Scientist: How does the starting design sit? The target is proteasome subunit beta from Enterobacterales: MTTVAWDGKTLASDTQASTGDVVCSRNEQKIYTAPSSGWEVYGDKILAIGCSGDCGAEMELQDLMANGMTYATEFLPTFGFSAIAIIGAGRAYVISKKEGDTRANISLQVEPYAIGSGGLIARTAMRCGKDAREAVQVAIEMDCYSGGNVDSFTIDQPAFIIVRKD
The binder is a nanobody, numbered sequentially along its chain: QVQLAESGGGLVQPGGSLRLSCSASGGTSSLSAAGWYRQAPGKQRELVASIFSSKGGYTNYADSVKGRFTISRDNVEKRVYLEMNNLKPEDTAVYYCNARFGNKAYWGQGTQVTVSS

Backbone model:
């Protein structure tokens, strides 16, 4: 259970992990930055991703992006997930796959967007003028499956730094 | 183009151990991800363990096998292994290897594991 929000400049997430109704961590990493060797989707360099869904899906996605991910790329059928993959200012891919499927749906997103159990809350907050970090904070307060801190990745930060704010 | 073959299945008593192996032949692409799945009669195929290239070979396990099963791989020989310890009757199933080479995934034919007194 997760909130990940993208406002066109900043990708933000909560840090809570849960198994069923039990909180397992308040310091779970949900935002990942590209290694120096790079990530690609449809020929675009990916700067960072934020993931929601089955545990482990983020590792498979990273492997596929490292090899250059296309529409024809095949996943193992194991995981269902959604992800926001940052291309640049105002540009991201939304990537989703259902458990059992071997191919993901990949679409270009040019407006603020959010995913996860708190995604609708965060999208609404951003529609009302909040930035991505503020939107995730609202989701933490209202979605019982989102919690912990707010991590973020901002495009104009020197050296891709994940920022945590209590 | 890639063909996968599982081996190492068989009959074992509860508490016993088995090591499954999955060998790839054909193709030239590198192994990028793999998993073991199982299907008991009348049940859906389920994940047992998976292994990925990221972060030095990230692994994931079904809750029912954590601490008892270990997935590993040999990228040079294009092999995937499942070490199964402290086997239980509920582990009885056909075990399938699934592996991705480049951007394409392949399945093996399956190997039977039976845990019975």
């Amino acid at each position: 259970m997760t909130t990940v929000a993208w406002d066109g400049k900043t990708l933000a997430s909560d840090t809570q992990a849960s198994t069923g109704d039990v909180v397992c961590s308040r310091n779970e990493q949900k935002i990942y930055t590209a290694p120096s060797s790079g990530w690609e989707v449809y020929g675009d360099k990916i700067l960072a991703i934020g993931c929601s869904g089955d545990c482990g899906a983020e590792m498979e996605l990273q492997d596929l992006m490292a090899n250059g991910m296309t529409y024809a790329t095949e996943f193992l059928p194991t995981f269902g997930f959604s992800a926001i993959a940052i291309i640049g200012a105002g540009r991201a891919y939304v990537i989703s796959k259902k458990e059992g499927d071997t191919r993901a749906n990949i679409s270009l997103q040019v407006e603020p967007y959010a995913i996860g159990s708190g995604g609708l809350i965060a999208r609404t907050a951003m529609r009302c003028g909040k930035d991505a970090r503020e939107a995730v904070q609202v989701a933490i307060e209202m979605d019982c499956y989102s919690g912990g801190n707010v991590d973020s990745f901002t495009i104009d930060q020197p050296a891709f730094i994940i920022v945590r704010k209590d | 183009q890639v063909q996968l073959a599982e081996s190492g299945g068989g009959l074992v008593q509860p508490g016993g151990s088995l090591r499954l192996s999955c060998s790839a032949s054909g193709g030239t692409s590198s192994l990028s991800a793999a998993g073991w799945y199982r299907q008991a009669p009348g049940k859906q195929r389920e994940l047992v363990a998976s292994i990925f290239s990221s972060k030095g070979g990230y692994t994931n396990y079904a809750d029912s096998v954590k601490g008892r099963f270990t997935i590993s791989r040999d990228n040079v020989e294009k092999r995937v292994y499942l070490e199964m310890n402290n086997l239980k009757p509920e582990d009885t199933a056909v075990y399938y290897c699934n592996a991705r080479f480049g951007n394409k995934a392949y399945w093996g034919q399956g190997t039977q594991v039976t845990v019975s007194s």

Colleague: Every structure and outcome here is a model's prediction, plausible but unverified by measurement. The binder's CDR2 lies against a target helix, with F52 on E60 and nearby F79, and S54 hydrogen-bonded to D63. In CDR3, R100 forms a salt bridge with target E60, while N103 and A105 hydrogen-bond through their backbones to E74. Binder A33, Y37, L47, N60 and W107 line the target loop from L76 to F79. This design is our first template.

Scientist: Tell me plainly whether A34R, S50G, F52L and S53K together help or harm binding.

Colleague: They harm predicted binding badly. In the template, A34 and S50 graze target L76 and F79, F52 rests on E60 and F79, and the S53 backbone bonds to D63. The variant has no reliable placement. Losing the aromatic ring or crowding in long, charged side chains could be responsible, but this round cannot separate them.

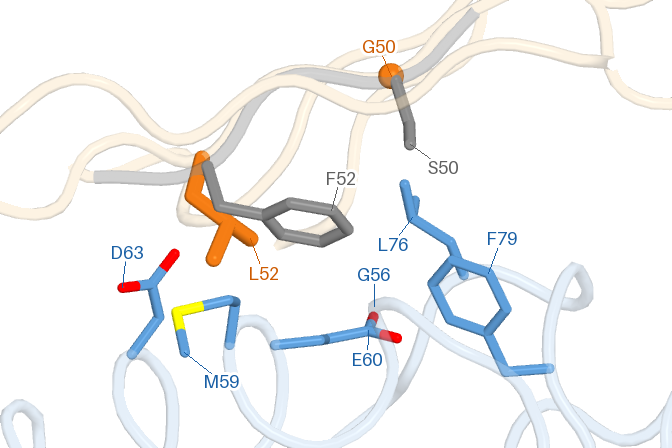
F52L and S50G, laid onto the template's pose near target E60, L76 and F79, with old side chains gray, new ones orange and target residues blue. Each close-up shows one of several predicted models, with close polar atoms joined by dashes; the discussion ignores those that don't recur across predictions.

Scientist: Can you tell me whether F52W with N103H damages the interface?

Colleague: Yes, binding likely suffers. Both substitutions enlarge residues already in contact, F52 with target E60 and F79, and N103 with T73 and E74. The model cannot place this variant with confidence, so the cause is unclear.

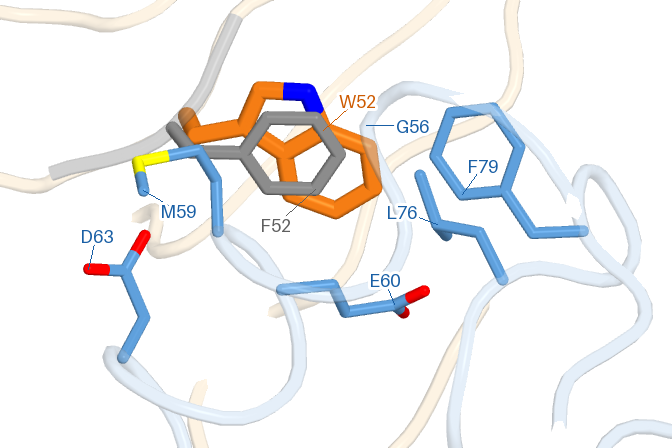
F52W beside target E60, L76 and F79.

Scientist: Say whether A105S raises binding.

Colleague: It doesn't; it lowers predicted binding. Serine could in principle keep alanine's backbone bond to target E74, but no dependable pose emerges. Perhaps a polar hydroxyl is unwelcome beside the target's L76.

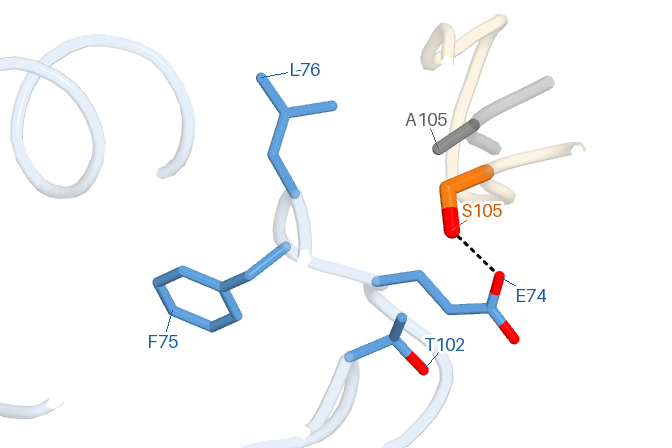
A105S near target E74, L76 and T102.

Scientist: Do A33I, A34E, F52K and N98V help or harm?

Colleague: They harm, and the predicted loss is large. Binder A33, A34 and N98 all border target L76, the latter two only lightly, and F52 covers F79. The new arrangement is uncertain. Putting charges beside these hydrophobic residues may be costly, though no single substitution can be blamed.

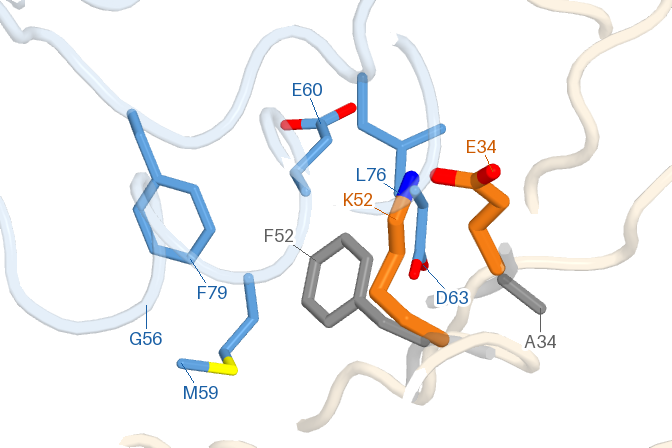
F52K and A34E, laid onto the template's pose near target E60, L76 and F79.

Scientist: Would S30P, F52W, N103H and A105L together damage the interface?

Colleague: No, they likely benefit binding, and all four enter the template. W52 keeps target E60 and F79 and adds G56 and L76. H103 retains the backbone pairing with E74 and gains a hydrogen bond to T73. L105 keeps its backbone bond while its side chain settles against E74 and T102. Elsewhere, binder R100 gains a bond to the E74 backbone, and Y58 leaves G56.

F52W and N103H fared worse as a pair, so S30P, A105L or both make the difference. Leucine seems likelier, since position 30, in CDR1, has no lasting contact before or after.

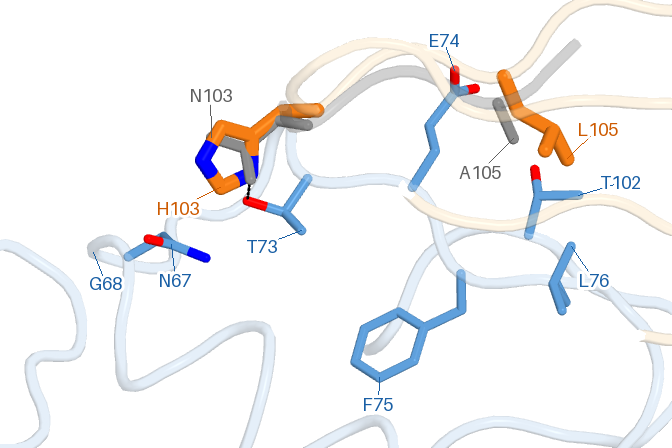
N103H and A105L near target T73, E74 and T102.

Scientist: Say whether S54A with R100K raises binding.

Colleague: It doesn't; predicted binding falls sharply. By now S54 only brushes target D63, whereas R100 pairs with E60, leans on L64 and bonds to the E74 backbone. The variant's position is unresolved. Lysine keeps the charge but may be unable to bridge helix and loop as arginine's broad guanidinium group does. The lost serine hydroxyl could also matter.

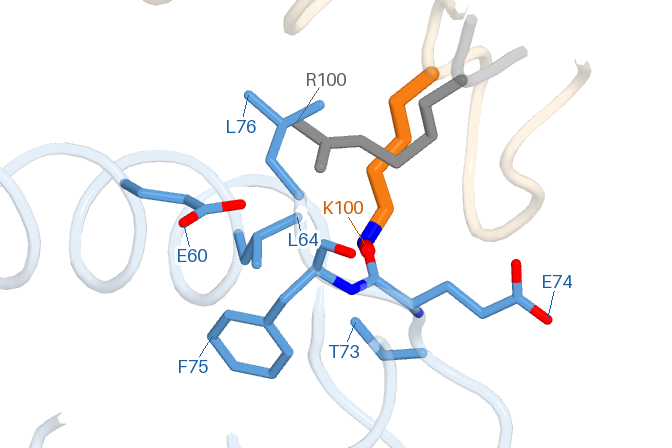
R100K among target E60, L64 and E74.

Scientist: Tell me plainly whether K55L with N98G helps or harms.

Colleague: It helps greatly in the prediction, and both join the template. K55 has no stable contact in the preceding design, while L55 lies against target M59, a natural hydrophobic partner. G98 gives up asparagine's light touch on L76 and P77. Target G56 also trades binder W52 for Y58. The leucine is the more obvious explanation, though this round doesn't isolate it.

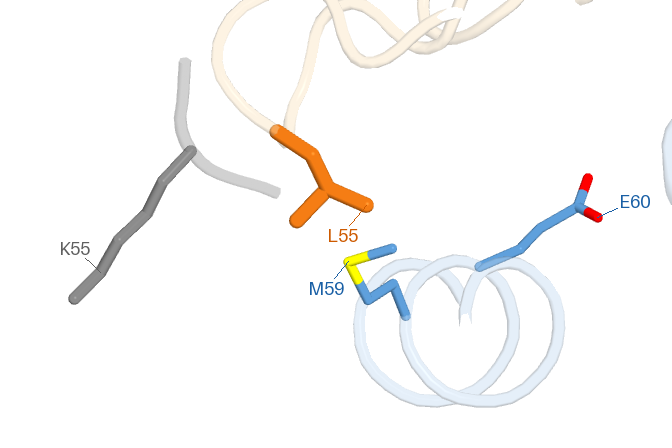
K55L near target M59 and E60, with the old binder laid onto the new pose.

Scientist: Does L105R damage the interface?

Colleague: Yes, binding likely suffers severely. Leucine fits against target E74 and T102, and with arginine the model finds no convincing complex. An acidic neighbor might seem to invite a positive charge, but the site appears to prefer nonpolar packing.

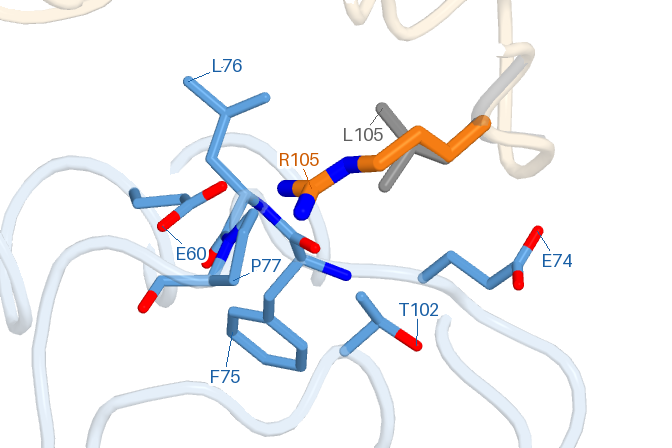
L105R, laid onto the template's pose near target E74, L76 and T102.

Scientist: Say whether K104R raises binding.

Colleague: It doesn't; predicted binding is flat, so lysine stays. Either side chain merely skims target E74, which suggests that this CDR3 position contributes little.

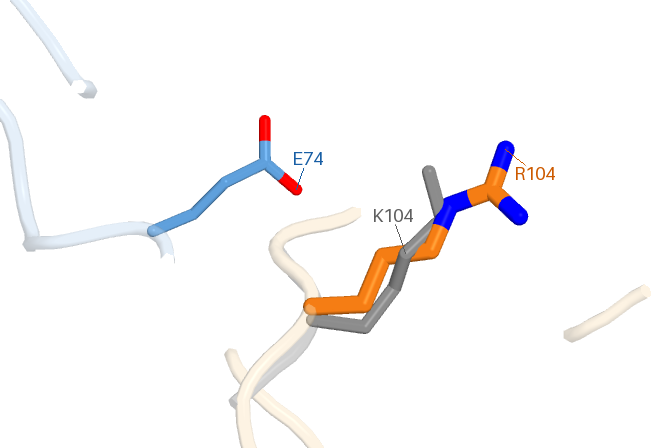
K104R beside target E74.

Scientist: Does S53I help or harm?

Colleague: It helps, by the prediction, and is carried forward. Neither serine nor isoleucine holds a contact with the target at this stage, so the contacts don't explain the gain. A branched side chain might steady CDR2, but that is conjecture.

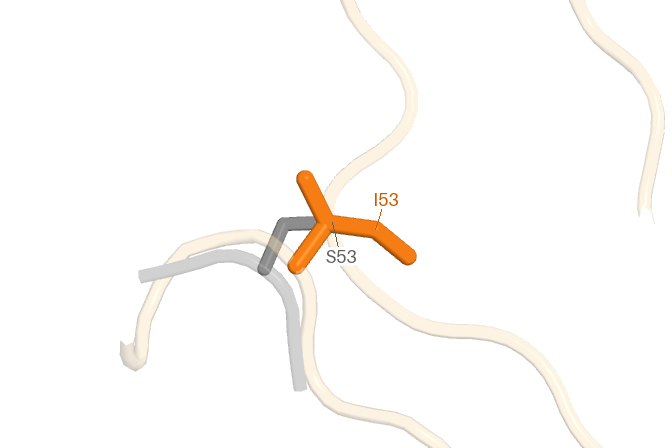
S53I, with no target residue close enough to be drawn.

Scientist: Can you tell me whether A33P, S50F, Y58R and L105G damage the interface?

Colleague: Yes, the expected damage is heavy. All four replace contacting residues: A33 on target L76, S50 now hydrogen-bonded to T78, Y58 on M59, and L105 on E74 and T102. No trustworthy pose remains. Phenylalanine cannot make serine's side-chain bond and glycine removes leucine's packing, but their effects are confounded.

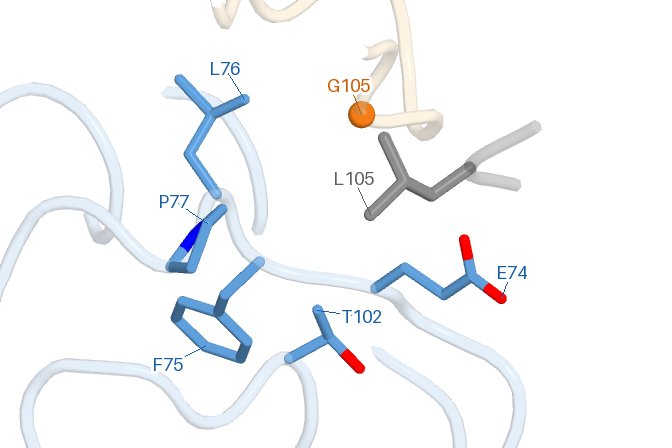
L105G, one of this round's substitutions, near target E74, L76 and T102.

Scientist: Say whether L105G alone raises binding.

Colleague: It doesn't; it lowers predicted binding steeply, enough that it could account for the previous round. The model again cannot settle the complex. Glycine can still offer a backbone bond to target E74, so the missing side chain, or added loop flexibility, is the probable cause.

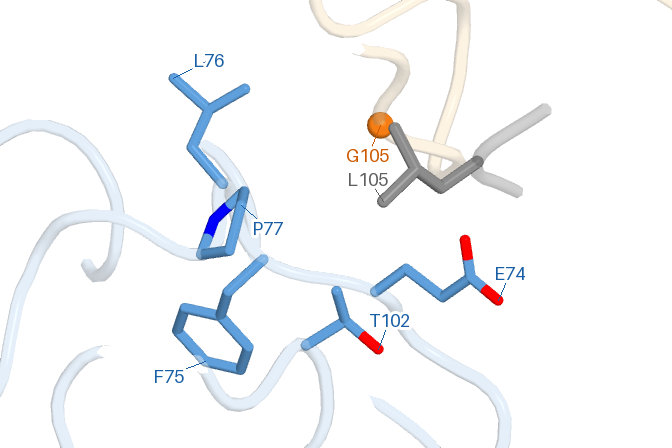
L105G alone, near target E74, L76 and T102.

Scientist: With I53 now in the template, does L105R help or harm?

Colleague: It harms, again with a large predicted loss. Leucine's hold on target E74 and T102 gives way to an uncertain placement. Taken with the serine and glycine results, this suggests the position needs both bulk and hydrophobicity.

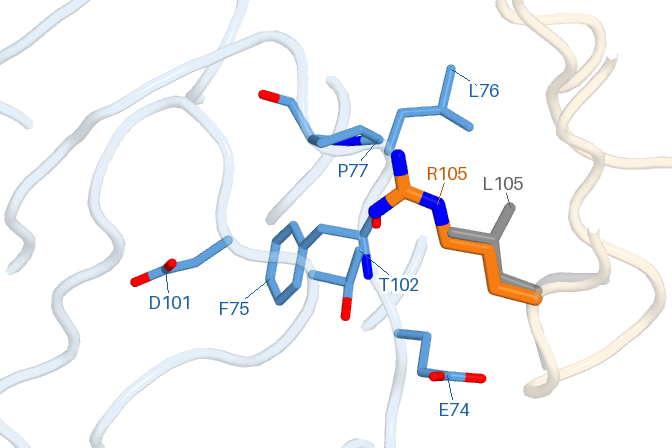
L105R, laid onto the template's pose near target E74, D101 and T102.

Scientist: Would G98N damage the interface?

Colleague: No, it likely benefits binding, so the original asparagine returns to the template. Glycine makes no persistent contact, while N98 lightly meets target L76 and P77. Binder L105 also reaches L76 now, although W107 loses P77. Asparagine may help organize CDR3, and the reversal suggests K55L drove the earlier paired gain.

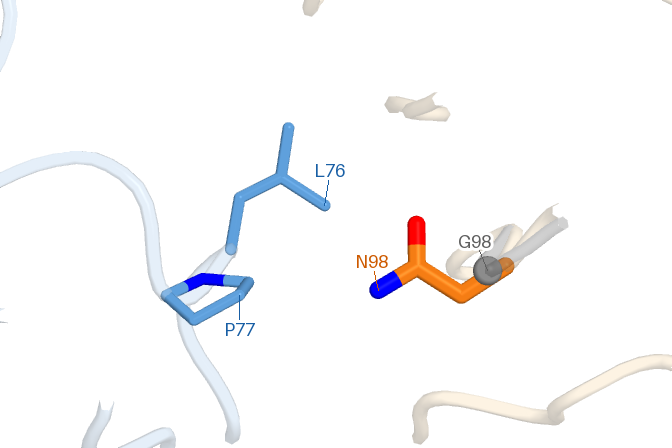
G98N beside target L76 and P77.

Scientist: Say whether Y58R raises binding.

Colleague: It doesn't; predicted binding is about level, and tyrosine stays. Y58 covers target G56 and M59, while arginine keeps only M59. Its long hydrocarbon stem may stand in for the ring.

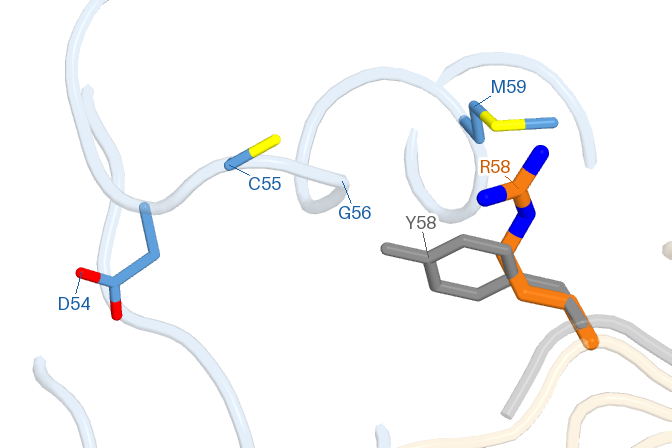
Y58R near target G56 and M59.

Scientist: Which design is best overall?

Colleague: The one with S30P, F52W, S53I, K55L, N103H and A105L, confidently placed and predicted to bind far better than the start: QVQLAESGGGLVQPGGSLRLSCSASGGTSPLSAAGWYRQAPGKQRELVASIWISLGGYTNYADSVKGRFTISRDNVEKRVYLEMNNLKPEDTAVYYCNARFGHKLYWGQGTQVTVSS

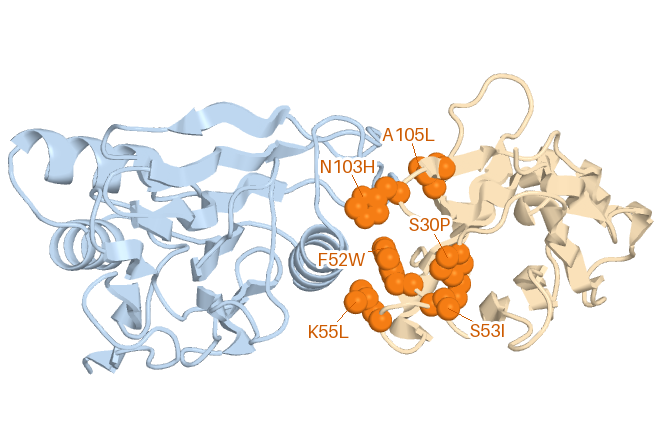
The whole final complex, target pale blue and binder pale orange, with side chains that differ from the start as orange spheres.

Scientist: What does this target want from a binder?

Colleague: The predictions favor gripping its helix and neighboring loop together. On the binder, that means arginine at 100 bridging target E60 and E74, leucine at 55 on M59, and leucine at 105 against E74, L76 and T102. Alongside P30 and L105, they favor tryptophan at 52, bonding to E60 and covering L76, T78 and F79, and histidine at 103, bonding to T73 and the E74 backbone.

Binder serines 50 and 54 supply hydrogen bonds to T78 and D63, while A33, Y37, L47 and N60 cradle the target loop. Isoleucine at 53 and asparagine at 98 are preferred, and 58 and 104 tolerate arginine. The predictions argue most clearly against glycine, serine or arginine at 105, and against glycine at 98. Charges at 34 or 52 and lysine at 100 are also suspect, though they appear only in combinations.